Substitutions in a minibinder against a DUF393 domain-containing protein

The target was a DUF393 domain-containing protein from Thermoleophilia.

Target sequence: MATVIYDETCGFCRFSLALLLAREKRSKAPAAEGLHPLPLGSSAAVDLLADLSPEQQAASWHLVLDGTRFSAGAALGPALRLLPGGRIPAALFARFPRATERGYRWVADHRGALGRLVPARARSWADRVIAAHGGPQAPQ

Starting binder sequence: PDPDIERLLEIIRYIKRLLRREIRRMRNNPGPSPERAREIKEFMEIVAYFLEYLLILLEDFEREAEQ

Predicted starting complex, target first:
């Protein structure tokens, strides 16, 4: 089981997560490796991130896969390897980890501005997709 | 189709084409600092592959949102 810990207060983050979840539905792999959304503010997420400071916890998304935790740019490869068509970009991210982290950091630093580009319809769709995968329904 | 999403897809496709053009230029003519050119080219390749996969993800969204 793969758990994705994400910032539930960020519209860009919710939309980005929903894109991954929707893509995972097209996977031919067994459902045992499905992505499960977990809000950063939940008690379960705090338990999974307990060795990190609150600043480190909030600094990025996190992936917990098979007892191993990945954060920020380092989580992109492992997450994409689980998705149809994701193995090639995942391998590229793994081959160039410093460039991947720099790119991730730029996106994360601008997530508020990027969120303003996400239309209301896309936000509503994202919330429905997250709820369908066992995540919370965001307030409208 | 949603006009705002279609505009976003067009912008992403345009950026991807620009990146692939620049990657080819740097491969063919790395300039006076080949190591720096290789590092920049590798970064551009990462971004181009990400944008290609992002287009696939956004097409998934567009298909599902139209239902």
């Amino acid at each position: 089981m793969a758990t994705v810990i994400y910032d539930e207060t960020c519209g860009f983050c919710r939309f980005s997560l929903a894109l991954l979840l929707a893509r995972e539905k097209r996977s031919k792999a067994p459902a045992a490796e499905g992505l499960h959304p977990l809000p950063l503010g939940s008690s379960a997420a705090v338990d999974l991130l307990a060795d990190l400071s609150p600043e480190q916890q909030a600094a990025s998304w996190h992936l917990v896969l098979d007892g191993t935790r990945f954060s920020a740019g380092a989580a992109l490869g492992p997450a994409l390897r689980l998705l149809p068509g994701g193995r090639i970009p995942a391998a590229l991210f793994a081959r160039f980890p410093r460039a991947t982290e720099r790119g991730y950091r730029w996106v994360a630093d601008h997530r508020g501005a990027l969120g303003r580009l996400v239309p209301a319809r896309a936000r509503s769709w994202a919330d429905r997709v997250i709820a369908a995968h066992g995540g919370p329904q965001a307030p409208q | 189709p949603d006009p705002d999403i279609e505009r976003l897809l067009e912008i992403i496709r345009y950026i991807k084409r620009l990146l692939r053009r620049e990657i080819r230029r740097m491969r063919n003519n790395p300039g006076p600092s080949p190591e720096r050119a290789r590092e920049i080219k590798e970064f551009m390749e990462i971004v181009a592959y990400f944008l290609e996969y992002l287009l696939i993800l956004l097409e998934d969204f567009e298909r599902e949102a139209e239902q």

All structures and binding outcomes described here were predicted by computer, and none was measured.

The first mutant changed binder Tyr53 to Ser and Glu64 to Tyr, and it ranked lower than the starting design. In the binder's second helix, Tyr53 had rested against target Leu80, Gly85, Gly86 and Pro89 and hydrogen-bonded to the Pro84 backbone. Glu64 had formed a salt bridge with target Arg26 and a hydrogen bond with Trp125. The mutant could not be placed reliably, and losing either the ring or the charge may have been responsible.

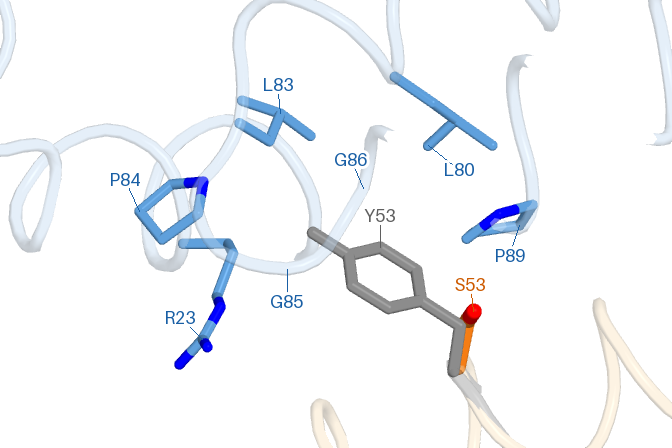
Tyr53 to Ser, overlaid on the earlier pose near target Pro84, Gly85, Gly86 and Pro89, with the old side chain gray, the new one orange and target residues blue. Each close-up shows one of several predicted models, with close polar atoms joined by dashes; the description keeps to bonds found in a majority of the models.

Pro1 to Ser with Phe50 to Leu was predicted to improve binding, and this became the working design. Position 1 made no lasting contact in either form. In the second helix, Phe50 had touched target Phe93, whereas Leu50 reached Pro89 as well, perhaps fitting this nonpolar patch more easily. The gain came even though binder Glu42, Phe43 and Ile46 lost contacts with target Phe96, Ala99 and Phe93, respectively.

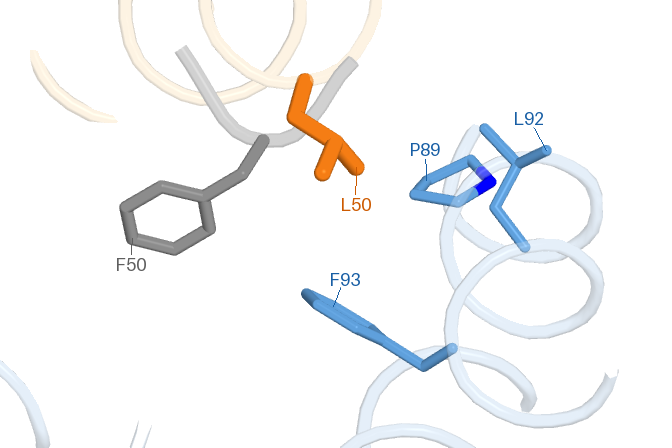
Phe50 to Leu beside target Pro89, Leu92 and Phe93.

With Leu57 to Val, Phe61 to Leu and Glu64 to Arg, predicted affinity fell sharply. Leu57 had packed against target Leu19 and Arg23, Phe61 against Phe15, Ala122 and Trp125, and Glu64 against Trp125. No dependable pose emerged. The smaller side chains may have left gaps, and Arg64 would have brought a positive charge near target Lys25 and Arg26.

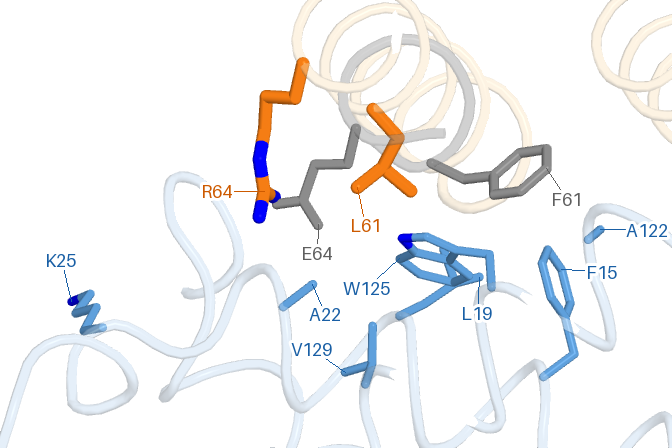
Phe61 to Leu and Glu64 to Arg near target Phe15, Lys25, Ala122 and Trp125.

Asp4 to Glu together with Tyr49 to Trp ranked far lower. Asp4, in the first helix, had only grazed target Pro119, while Tyr49 had lain against target Ile88. The mutant's placement was uncertain. The bulkier indole may have been hard to accommodate, although it was not tested alone.

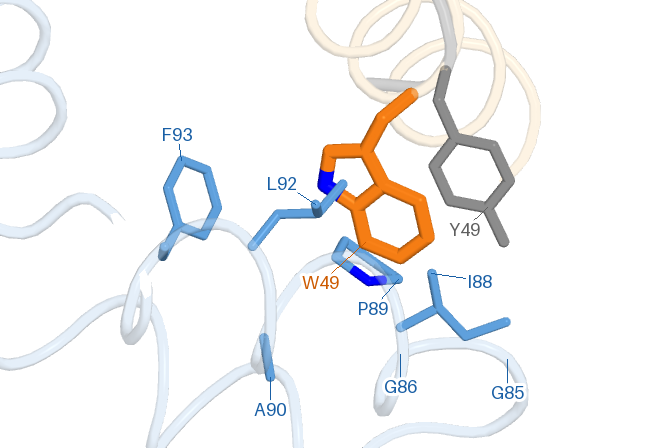
Tyr49 to Trp, overlaid on the earlier pose near target Ile88, Pro89 and Leu92.

The combination of Glu39 to Thr, Phe61 to Met and Glu64 to Asp was computed to be favorable and was carried forward. Neither residue at position 39 held a steady contact. Met61 kept the ring's packing against target Phe15, Ala122 and Trp125, and Asp64 stayed against Trp125 while restoring the salt bridge to Arg26, which the previous working design had lacked. Flexible nonpolar packing and a well-placed acid could both have contributed.

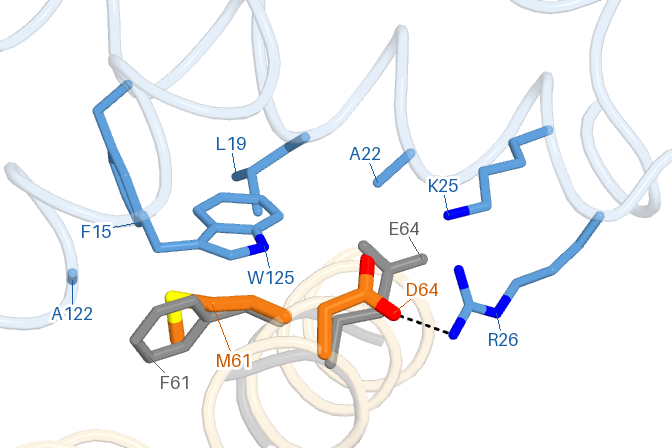
Phe61 to Met and Glu64 to Asp among target Phe15, Arg26, Ala122 and Trp125.

Leu8 to Ile left predicted affinity essentially unchanged and was not adopted. This first-helix residue gained a contact with target Pro119, and binder Asp64 picked up a salt bridge to target Lys25, but these additions brought no net advantage.

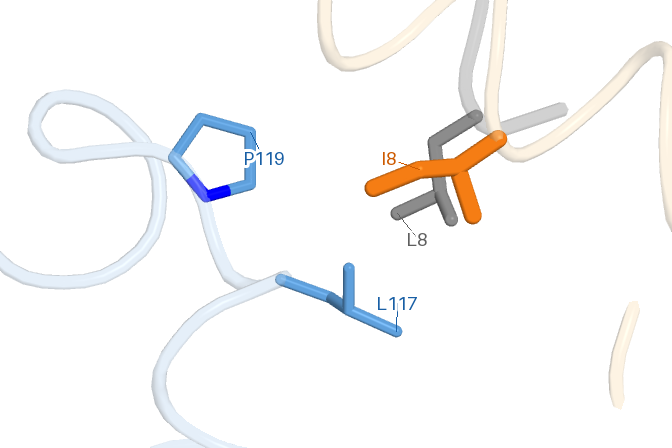
Leu8 to Ile near target Leu117 and Pro119.

The modelled interface deteriorated severely with Tyr53 to Trp, Arg63 to Glu and Asp64 to Trp. No reliable pose was found. Trp53 lacked the hydroxyl that had bonded to the target Pro84 backbone, and Trp64 could not form the salt bridge to target Arg26. Glu63 removed a positive charge from beside target Arg23 and Arg26, which should in principle help, but its own effect could not be separated.

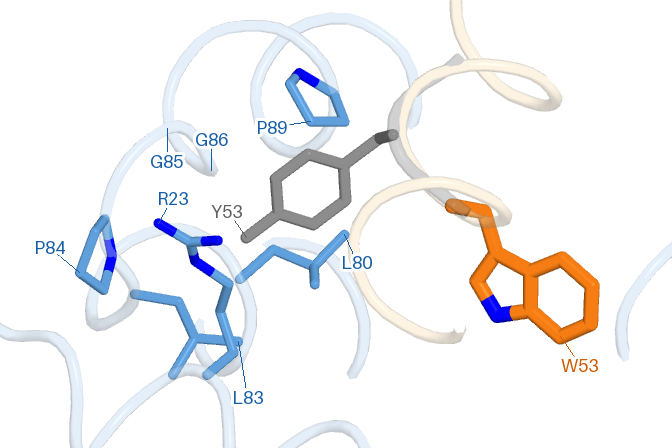
Tyr53 to Trp, overlaid on the earlier pose near target Pro84, Gly85, Gly86 and Pro89.

A mutant carrying Tyr53 to Gln, Leu57 to Gln and Ala65 to Trp ranked lower. The binder shifted on the target. Gln53 hydrogen-bonded to target Arg23 instead of the Pro84 backbone, Gln57 added target Ala22 and Trp125 to the leucine's partners, and Trp65 leaned on target Arg121, which alanine had only brushed. Binder Thr39 and Glu42 gained packing, but Ile46, Tyr49 and Leu50 lost contacts with target Phe96, Ile88 and Pro89, and binder Arg38 approached the like-charged target Arg95. The new contacts apparently did not make up for the lost nonpolar packing.

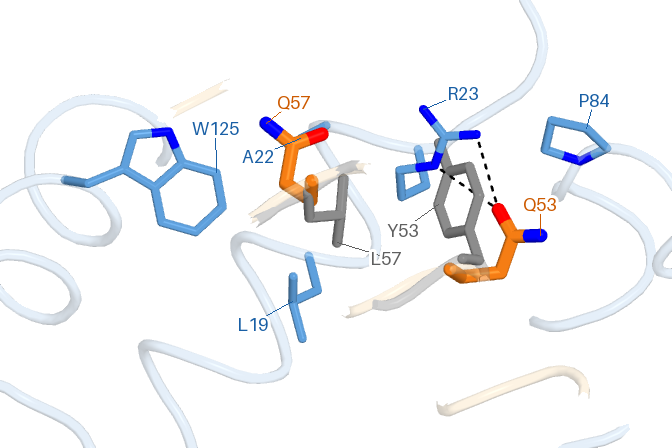
Tyr53 to Gln and Leu57 to Gln, with the old binder overlaid on the new pose, near target Leu19, Ala22, Arg23, Pro84 and Trp125.

Leu50 to Phe, Met61 to Gln and Asp64 to Gly were together predicted to impair binding greatly. The pose could not be established. Besides reversing the earlier substitution beside target Pro89 and Phe93, this mutant put a polar amide where methionine had met target Phe15, Ala122 and Trp125. Glycine also removed the salt bridge to target Arg26 and may have loosened the helix.

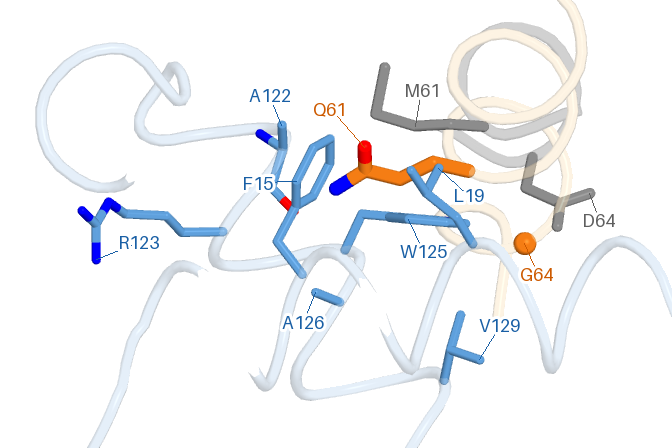
Met61 to Gln and Asp64 to Gly, overlaid on the earlier pose near target Phe15, Ala122 and Trp125.

Arg63 to Tyr ranked level with the working design and was not kept. Arg63 had sat close to the positive charges of target Arg23 and Arg26, whereas tyrosine packed against Arg26. Removing that repulsion was evidently not enough on its own.

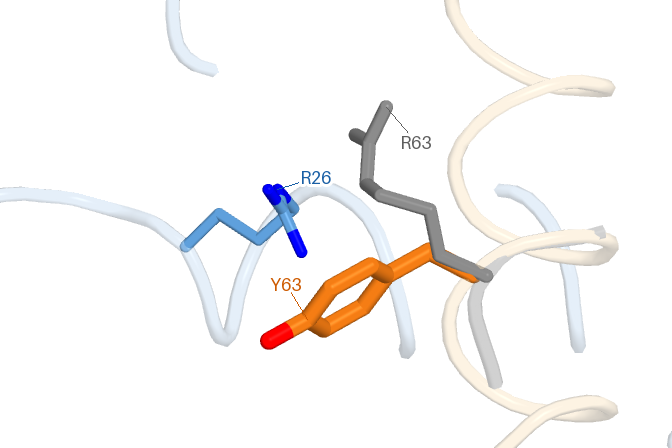
Arg63 to Tyr beside target Arg26.

Tyr49 to Met was also computed to be neutral, so tyrosine stayed. Contact moved from target Ile88 to Leu92, suggesting that one nonpolar contact could stand in for another here.

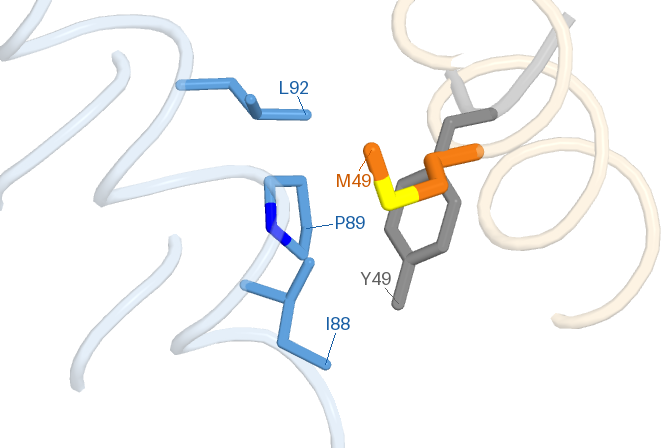
Tyr49 to Met near target Ile88, Pro89 and Leu92.

Predicted affinity dropped steeply with Leu8 to Ile, Tyr53 to Trp and Met61 to Gln. The binder again had no well-defined placement. Because Ile8 alone had been neutral, the likelier causes were losing the tyrosine's fit along target Pro84 to Pro89, putting a polar group beside target Phe15 and Trp125, or both.

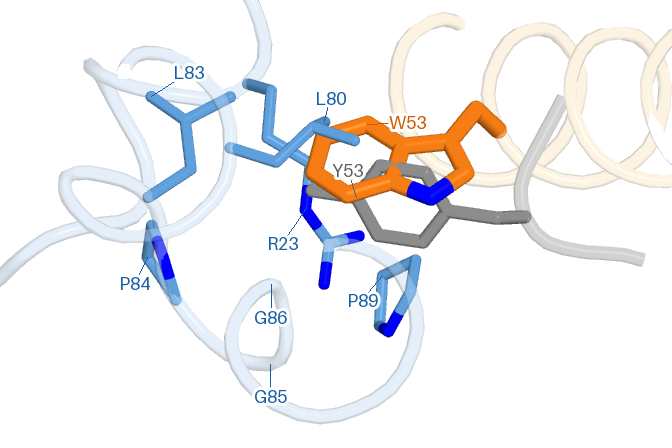
Tyr53 to Trp near target Pro84, Gly85, Gly86 and Pro89.

Ala65 to Met improved the modelled interface and entered the working design. Near the end of the second helix, alanine had scarcely reached target Arg121 and Trp125, whereas the longer methionine packed against both. Binder Asp64 also gained a salt bridge to target Lys25 and a hydrogen bond to Trp125, so the extra reach may have helped seat this end of the helix.

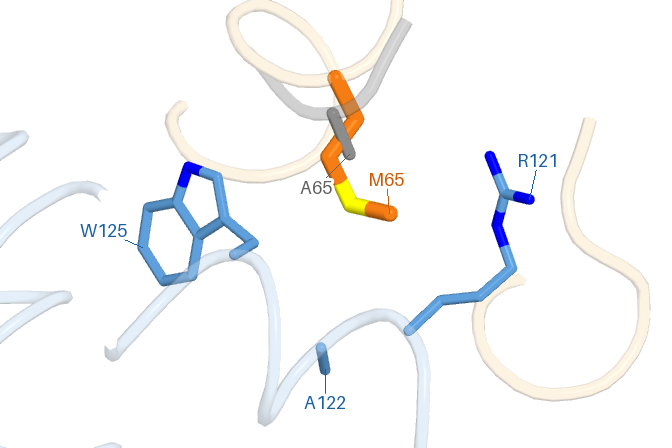
Ala65 to Met beside target Arg121, Ala122 and Trp125.

Leu8 to Ile, Ile46 to Gly and Arg63 to Glu together ranked higher, and all three were retained. Ile8 made firmer contact with target Pro119, and Glu63 replaced repulsion with a salt bridge to target Arg26. Gly46 gave up most of the isoleucine's packing on target Leu92 and Phe96, but binder Phe43 now met target Phe96 and Ala99, and binder Glu42 paired with target Arg95. Binder Asp2 lost its packing against target Arg121. The charge reversal and the closer approach of neighboring residues were both plausible sources of the gain.

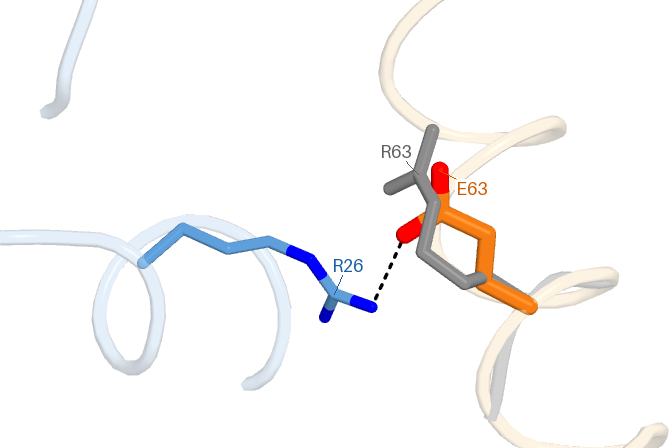
Arg63 to Glu beside target Arg26.

Asn29 to Gly was computed to be unfavorable and was discarded. This binder loop position had no stable contact with the target before or after, so the contacts did not explain the result.

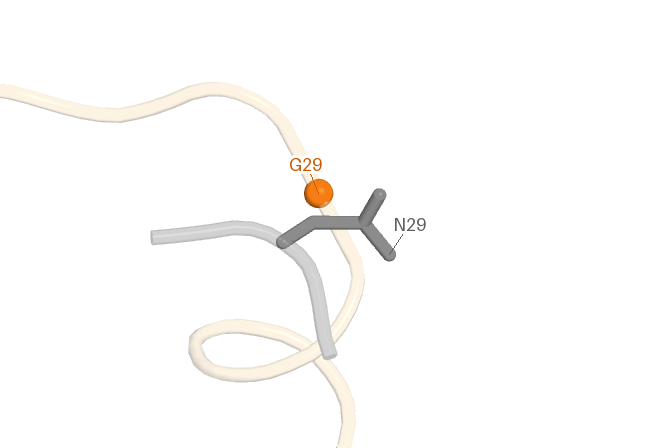
Asn29 to Gly, with no target residue close enough to be drawn.

Ile56 to Tyr lowered predicted affinity. Isoleucine, in the second helix, had packed against target Arg23, which tyrosine only skimmed. Binder Tyr53, Leu57 and Asp60 lost interactions with target Arg23, Leu19 and Arg26, respectively, while binder Tyr53, Leu58 and Met61 gained contacts with target Leu83, Phe15 and Leu19. The larger ring may have disturbed how the helix sat against the arginines.

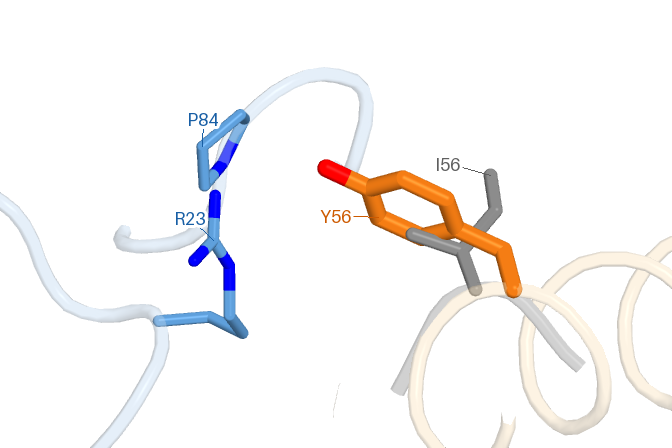
Ile56 to Tyr near target Arg23 and Pro84.

The best design overall carried Ser1, Ile8, Thr39, Gly46, Leu50, Met61, Glu63, Asp64 and Met65. It ranked far higher than the starting design, and its interface was modelled with confidence.

Final binder sequence: SDPDIERILEIIRYIKRLLRREIRRMRNNPGPSPERARTIKEFMEGVAYLLEYLLILLEDMEEDMEQ

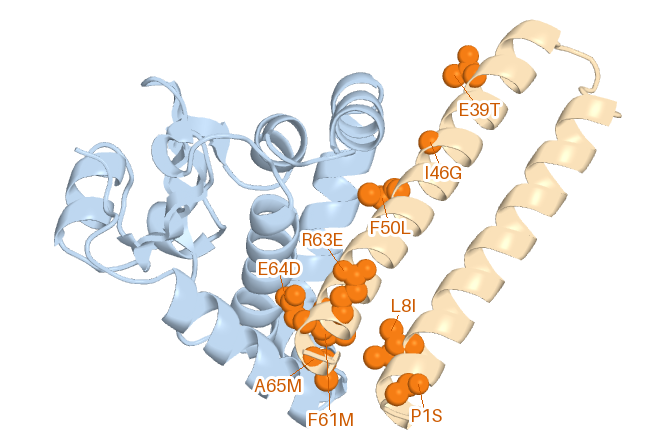
The whole final complex, with the target pale blue, the binder pale orange and side chains that differ from the start as orange spheres.

The predictions favored a second helix with nonpolar side chains of moderate size: Leu50 against target Leu92 and Phe93, Ile56 and Leu57 around target Arg23 and Leu19, and Met61 and Met65 flanking target Trp125. Tyr53 offered a ring for target Gly85, Gly86 and Pro89 and a hydroxyl for the Pro84 backbone. Acids at binder positions 60, 63 and 64 complemented target Arg23, Lys25 and Arg26. At the edges, Phe43 met target Phe96, Glu42 paired with target Arg95, and Ile5 and Ile8 covered target Pro119, while position 49 accepted tyrosine or methionine.

The predictions disfavored tyrosine at binder position 56 and glycine at 29. Every mutant that replaced Tyr53, removed the acid at 64, changed Leu57, or placed leucine or glutamine at 61 or tryptophan at 49 also ranked lower, although those substitutions were tested only in combinations.